Engineer: A tyrosine on one of the target's helices sits amid a cluster of binder side chains. The target is a CopG-like DNA-binding domain-containing protein from Granulicella mallensis: MSLQTVTFKVSEESIAMIDEIAASRQVDRSEILSEALATYLADHENLLADLEEADRQIEAGDFVTHEEIVARYEARIRGAKAA

The starting minibinder, our first template, is: GPLNFRKYIVALKALRAIVRALFEALDQKERISESKLNKLFKEAKLSKKSQESVTKFVDDIHELAEEMDEDDKRDFKKDIAKALLRRAREFSEQ

This is the structural model for those sequences.
């Protein structure tokens, strides 16, 4: 594992809020920032995955309409009663 | 015009939440509460037309589930997901 140091500026208001959270959880500032970064990156990956799945569904035509569901399952209900 | 990707992603996430809520309700043999459905609509900022369309769909799903054999519910859930998730693009264009 190779860790990198990143330096950036943070507003006084933001760092005060981060420090309050860190104190309440009894962790240091860097743990709060690392968790925030991990959350952002996970959300970004989920967004990309959602887009890719939706594109695959549209391209494949792999969908069912509202009307098709109703027709399909009403037919199954009728068939089960006739059996 | 070009697809509004931000609206598309919001719609998709909301539809996934509705699918999950439907599956939970079907497993418990219950209906989704109106309060829960309205909260999901608000988070997605769906148009009134889109909300009415999804509400009708949800109502039809619950009516079918009440008469359906348990053996059909697995296929039913798969079709529910296909029907709702495909609509994210339609809702993003509103």
């Amino acid at each position: 594992m190779s860790l990198q140091t990143v330096t950036f500026k943070v507003s006084e208001e933001s760092i005060a809020m981060i420090d309050e959270i860190a104190a309440s959880r009894q962790v240091d500032r860097s743990e709060i920032l690392s968790e925030a970064l991990a959350t952002y990156l996970a959300d970004h990956e989920n967004l990309l995955a959602d887009l890719e799945e939706a594109d695959r569904q549209i391209e494949a035509g792999d969908f069912v309409t509202h009307e098709e569901i109703v027709a399909r399952y009403e037919a199954r209900i009728r068939g089960a009663k006739a059996a | 015009g070009p697809l509004n990707f931000r609206k598309y992603i919001v719609a998709l996430k909301a539809l996934r939440a509705i699918v999950r809520a439907l599956f939970e309700a079907l497993d418990q043999k219950e209906r989704i509460s109106e309060s829960k459905l309205n909260k999901l609509f608000k988070e997605a900022k769906l148009s009134k037309k889109s909300q009415e369309s999804v509400t009708k769909f949800v109502d039809d799903i619950h009516e079918l589930a009440e008469e359906m054999d348990e053996d059909d519910k697995r296929d039913f859930k798969k079709d529910i997901a296909k029907a709702l998730l495909r609509r994210a693009r339609e809702f993003s264009e509103q």

Analyst: That tyrosine is the target's Y73, surrounded by binder helices 3 and 4 and the loop between them. Every structure and outcome here is computed, not measured.

Engineer: Estimate how the binder mutations I9V+F76L+D79T+K82E affect binding.

Analyst: They likely impair it severely. No reliable pose emerges. In the template, F76 and D79 on helix 4 both hydrogen-bond to the target's Y73, and D79 pairs with its R72. Disturbing that cluster may be costly, but four mutations share the blame.

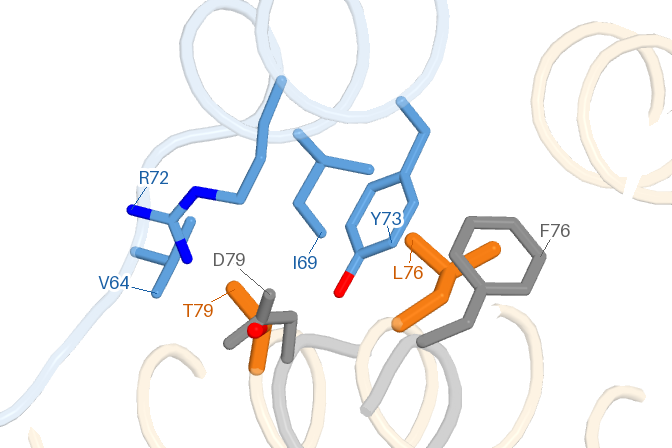
D79T and F76L laid onto the earlier pose near target R72 and Y73, with old side chains gray, new ones orange and target residues blue. Only one of the repeated predictions is pictured each time, with dashes for its possible hydrogen bonds; the text counts only contacts that most of the models share.

Engineer: Is I9A+A17D+L26I+M68I an upgrade?

Analyst: It's a predicted sideways move. On helix 1, A9 nearly loses the target's L47, while positions 17 and 26 make no lasting contact. In the loop, I68 rests against target Y73 as methionine does.

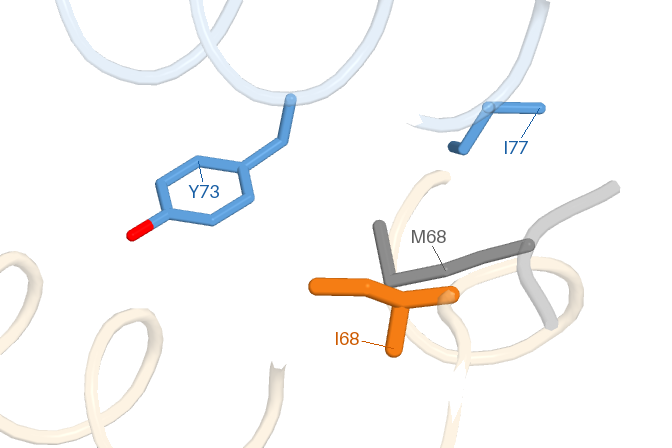
M68I beside target Y73 and I77.

Engineer: Does D60P+A83H+R86Q give the target a stronger partner?

Analyst: No, a far weaker one is predicted. The complex has no dependable pose. Proline cannot make D60's hydrogen bond to target H66 and may distort helix 3. Histidine may crowd target I69, and R86, which lies against target F63, is shortened.

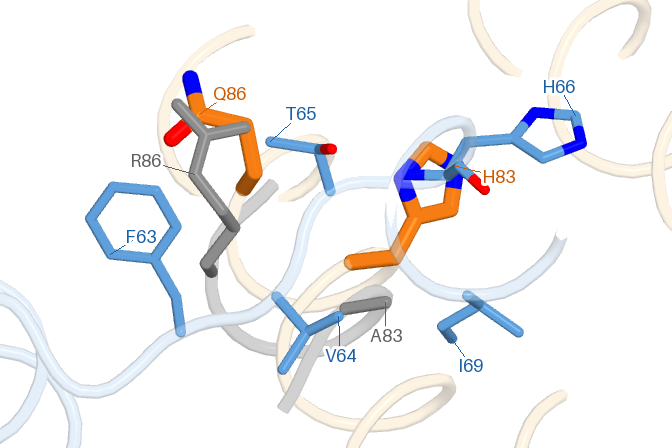
A83H and R86Q laid onto the earlier pose near target F63 and I69.

Engineer: Does I9A+L12P+M68I improve binding, or is it a liability?

Analyst: Neither; it's modelled as neutral. Positions 9 and 12 lose their target contacts, while I68 keeps target Y73. Even proline is tolerated, suggesting that this early stretch of helix 1 contributes little to the template's interface.

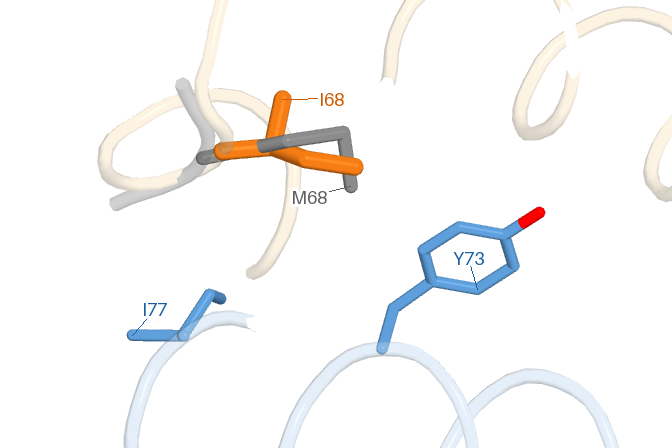
M68I near target Y73 and I77, with the old binder laid onto the new pose.

Engineer: Is A11S+L12K+M68I harmful or helpful to the complex?

Analyst: Helpful, by prediction, so this becomes the template. L12 only grazes the target's D50 and L51, whereas K12 forms a salt bridge with its D55. S11 makes no steady contact and I68 keeps target Y73. The new charge pair is a plausible cause, though it isn't isolated.

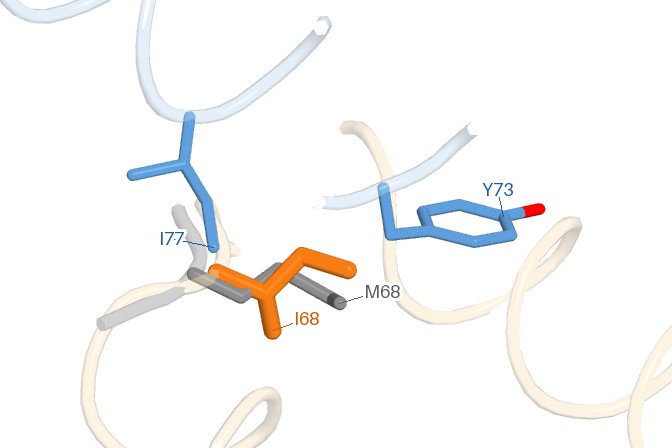
M68I near target Y73 and I77, with the old binder laid onto the new pose.

Engineer: Is D69E+D75E+R86Y likely to make the binder stickier?

Analyst: No, likely unchanged, so the template stays. The longer E69 reaches target A80, and E75 preserves the salt bridge to target R76. Y86 still covers the target's I58 and F63 but gives up arginine's hydrogen bond to the V64 backbone. Gains and losses may cancel.

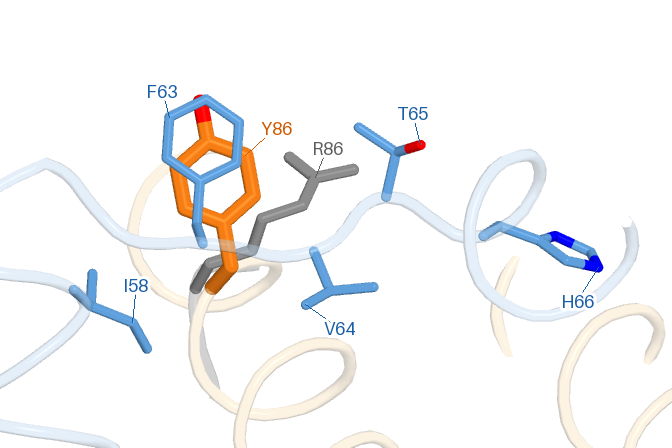
R86Y beside target I58, F63 and V64.

Engineer: What's your estimate for F57L+D60P+E67Q?

Analyst: It likely impairs binding. All three lie on helix 3. The smaller L57 loses target I69, P60 loses the hydrogen bond to target H66, and uncharged Q67 loses a salt bridge to target K81.

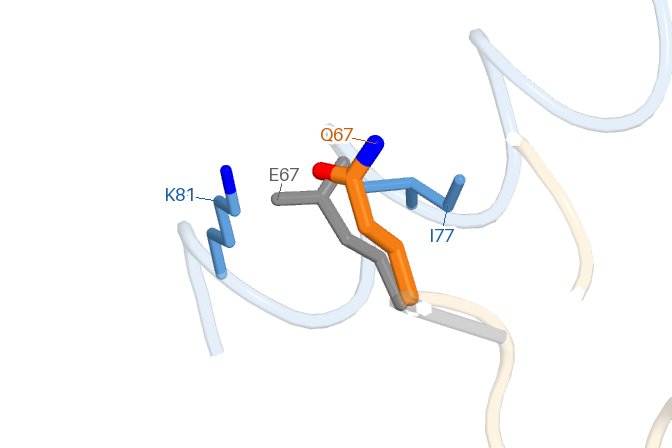
E67Q near target I77 and K81.

Engineer: Is F57E+D79E+K82L an upgrade over the template?

Analyst: No, it's a large predicted downgrade. E57 loses the target's greasy I69, a poor neighbour for a charge. L82 cannot keep lysine's salt bridge to target D62. E79 retains its bonds to target R72 and Y73, so suspicion falls more on the other two.

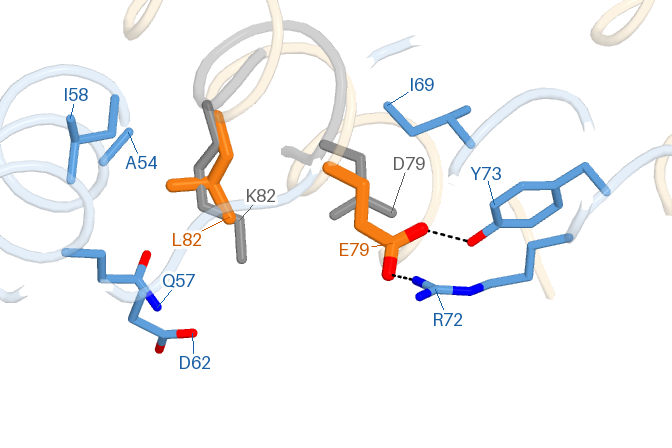
D79E and K82L near target D62, R72 and Y73.

Engineer: Would D60Y+E67I+R74N+K82L make a stronger partner?

Analyst: No, a much weaker one is expected. No pose is trustworthy. The mutations remove the charges behind three salt bridges: E67, R74 and K82 to the target's K81, D50 and D62, respectively. They also put a bulky ring beside target H66.

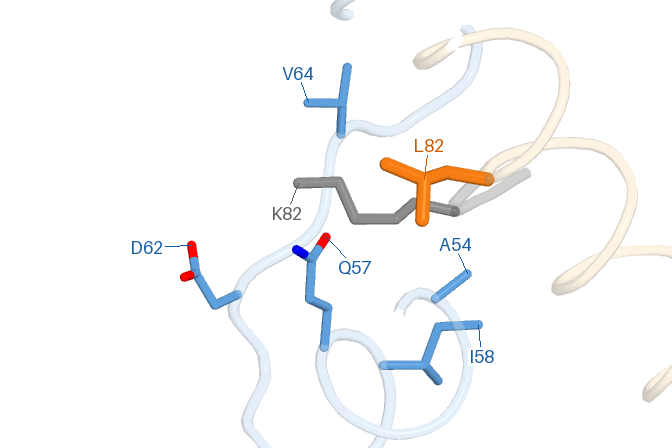
K82L near target Q57, I58 and D62.

Engineer: Is F57Y+D60E+K78R an improvement or a liability?

Analyst: A major predicted liability. Y57 keeps the target's H66 and I69, E60 still bonds to H66 but leaves V70, and R78 gains a salt bridge to target D50. Some neighbouring packing disappears, perhaps because larger side chains displace helix 3, but the contacts don't explain so large a drop.

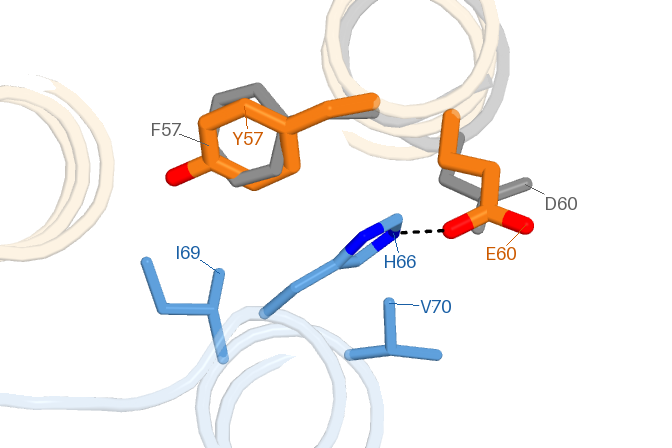
D60E and F57Y beside target H66, I69 and V70.

Engineer: Does R16A+F57Y+I68V+A83S harm or help the complex?

Analyst: It's modelled as very harmful. The binder finds no convincing placement. Alanine cannot reproduce R16's salt bridge to target D55 or its reach to L51. Valine offers target Y73 less surface, and Y57 and S83 add hydroxyls near the nonpolar target I69.

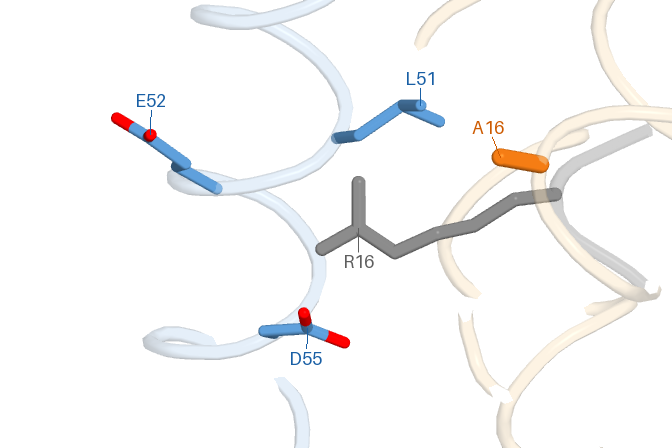
R16A laid onto the earlier pose near target L51 and D55.

Engineer: Is the binder likely stickier with F23R+K56A+D75E?

Analyst: Yes, likely stickier, and this is the new template. On helix 1, R23 keeps phenylalanine's contact with target L47 and adds a salt bridge to target D50, suiting a patch both greasy and acidic. A56 mostly releases target H66, and E75 keeps target R76. Arginine may drive the gain, but it isn't tested alone.

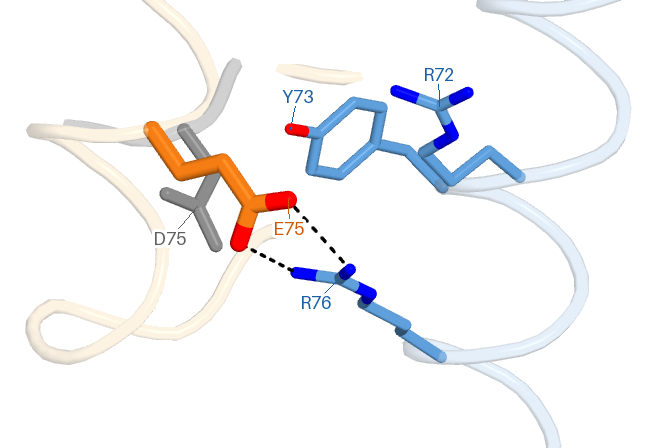
D75E near target R72, Y73 and R76.

Engineer: Estimate the effect of R20F+R23E+L64M+D79H.

Analyst: It likely impairs binding greatly. The pose becomes unreliable. Helix 1 loses two positive charges, and E23 would face the like-charged target D50. Histidine also cannot replace D79's salt bridge to target R72.

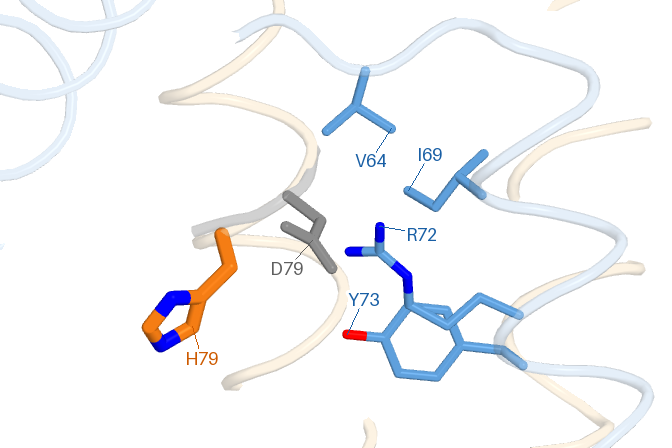
D79H laid onto the earlier pose near target R72 and Y73.

Engineer: Is D69E+I80V+A81T+R86Y an upgrade?

Analyst: Yes, a predicted upgrade, and it becomes the template. T81 fills out against the target's D50 and L51, which alanine only brushes. E69 reaches target A80, V80 stays marginal, and Y86 keeps target I58 and F63. Binder K78 also gains a salt bridge to target E53. D69E and R86Y appear in an earlier neutral trial, which hints at T81 or V80, though the background differs.

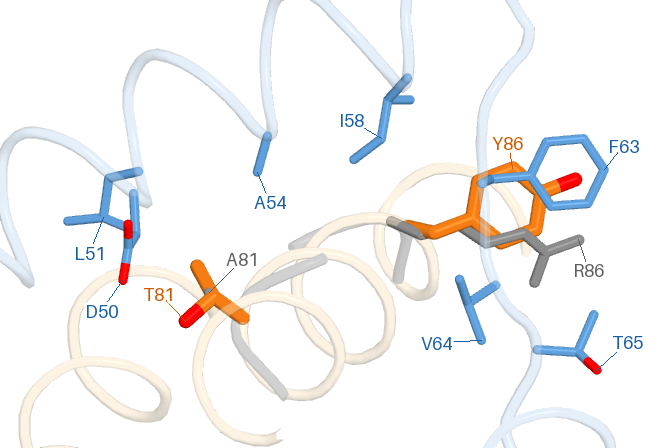
R86Y and A81T near target D50, L51, I58 and F63.

Engineer: Does the target get a stronger partner from L64M+D79Y+Y86V?

Analyst: No, the prediction is a far weaker one. The pose shifts. Y79 bonds to target H66, abandoning R72 and Y73. M64 loses target E74, and the small V86 loses target F63. Tyrosine probably cannot stand in for the compact acid at 79.

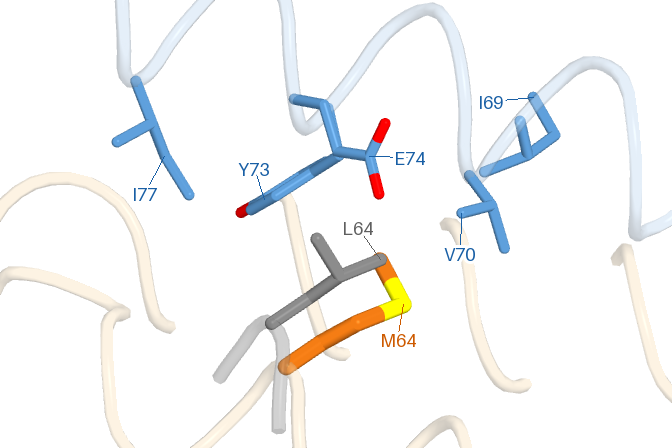
L64M near target V70, Y73 and E74.

Engineer: Does R74E+T81P+F91L improve binding, or count against it?

Analyst: It's a serious predicted liability. Reversing the charge at 74 removes the salt bridge to target D50. P81 nearly loses target L51 and may kink helix 4. Position 91 is off the interface either way.

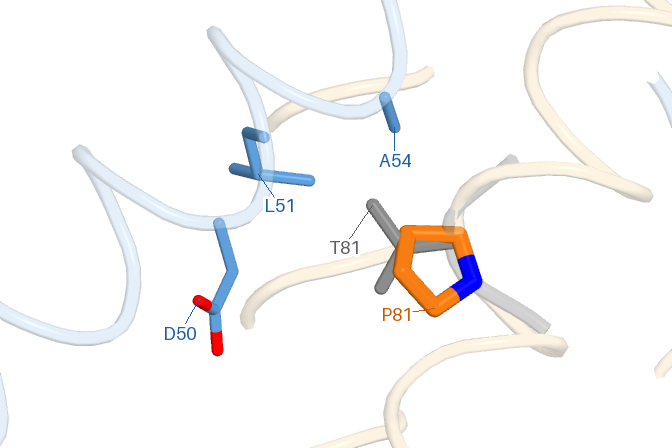
T81P near target D50, L51 and A54.

Engineer: Is E24Y+E69W+K82M+L85Y harmful or helpful?

Analyst: Very harmful, by prediction. Y85 gains packing and a hydrogen bond to target D55, but M82 loses lysine's bonds to target Q57 and D62. W69 leaves target A80, and Y24 has no steady contact. Added packing apparently doesn't cover the losses.

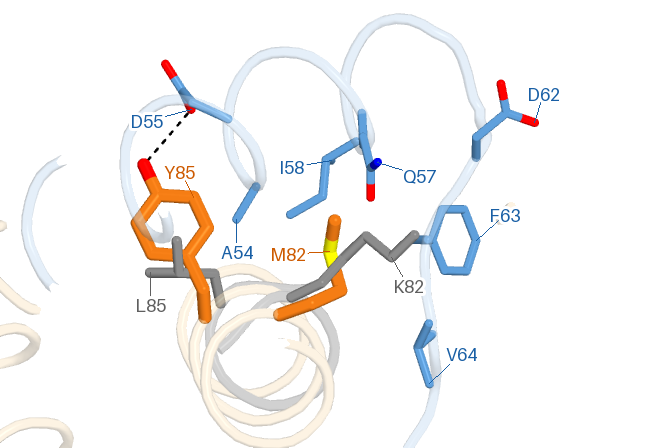
K82M and L85Y near target D55, Q57 and D62.

Engineer: Which design is best overall?

Analyst: The one combining A11S+L12K+M68I, F23R+K56A+D75E and D69E+I80V+A81T+R86Y. Its interface is confidently modelled, and its predicted binding is far better than the start's: GPLNFRKYIVSKKALRAIVRALREALDQKERISESKLNKLFKEAKLSKKSQESVTAFVDDIHELAEEIEEDDKREFKKDVTKALLYRAREFSEQ

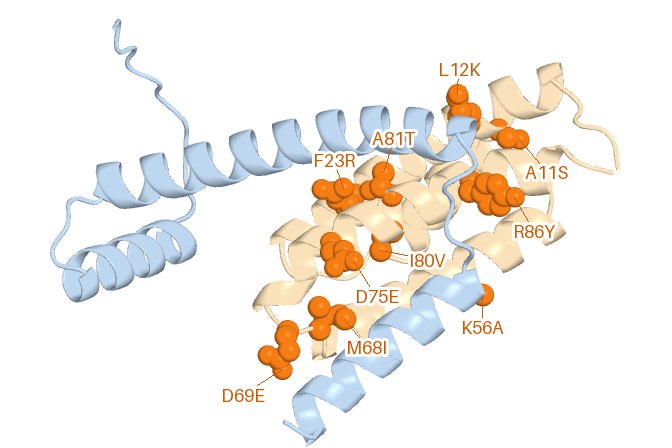
The final complex, with the target pale blue, the binder pale orange and side chains that differ from the start as orange spheres.

Engineer: What does this target want from a binder?

Analyst: The predictions favor positive binder side chains along the target's acidic helix: K12 and R16 at D55, R23 and R74 at D50, and K78 at E53. Binder K82 adds a bridge to D62 in the target's loop.

They favor binder acids opposite the target's basic residues, with D79 at R72 and D72 and E75 at R76, plus D60 at target H66. Nonpolar binder residues supply the packing: F57 on target I69, and L64, I68 and F76 around target Y73. Small side chains suit 81 and 83, and a long or aromatic one suits 86.

They disfavor acids facing target D50, proline at 60 or 81, and removing the charge at 79 or 82. Every variant replacing F57 or D60 also fares worse. Mutations always come in groups, so each single-position preference remains an inference.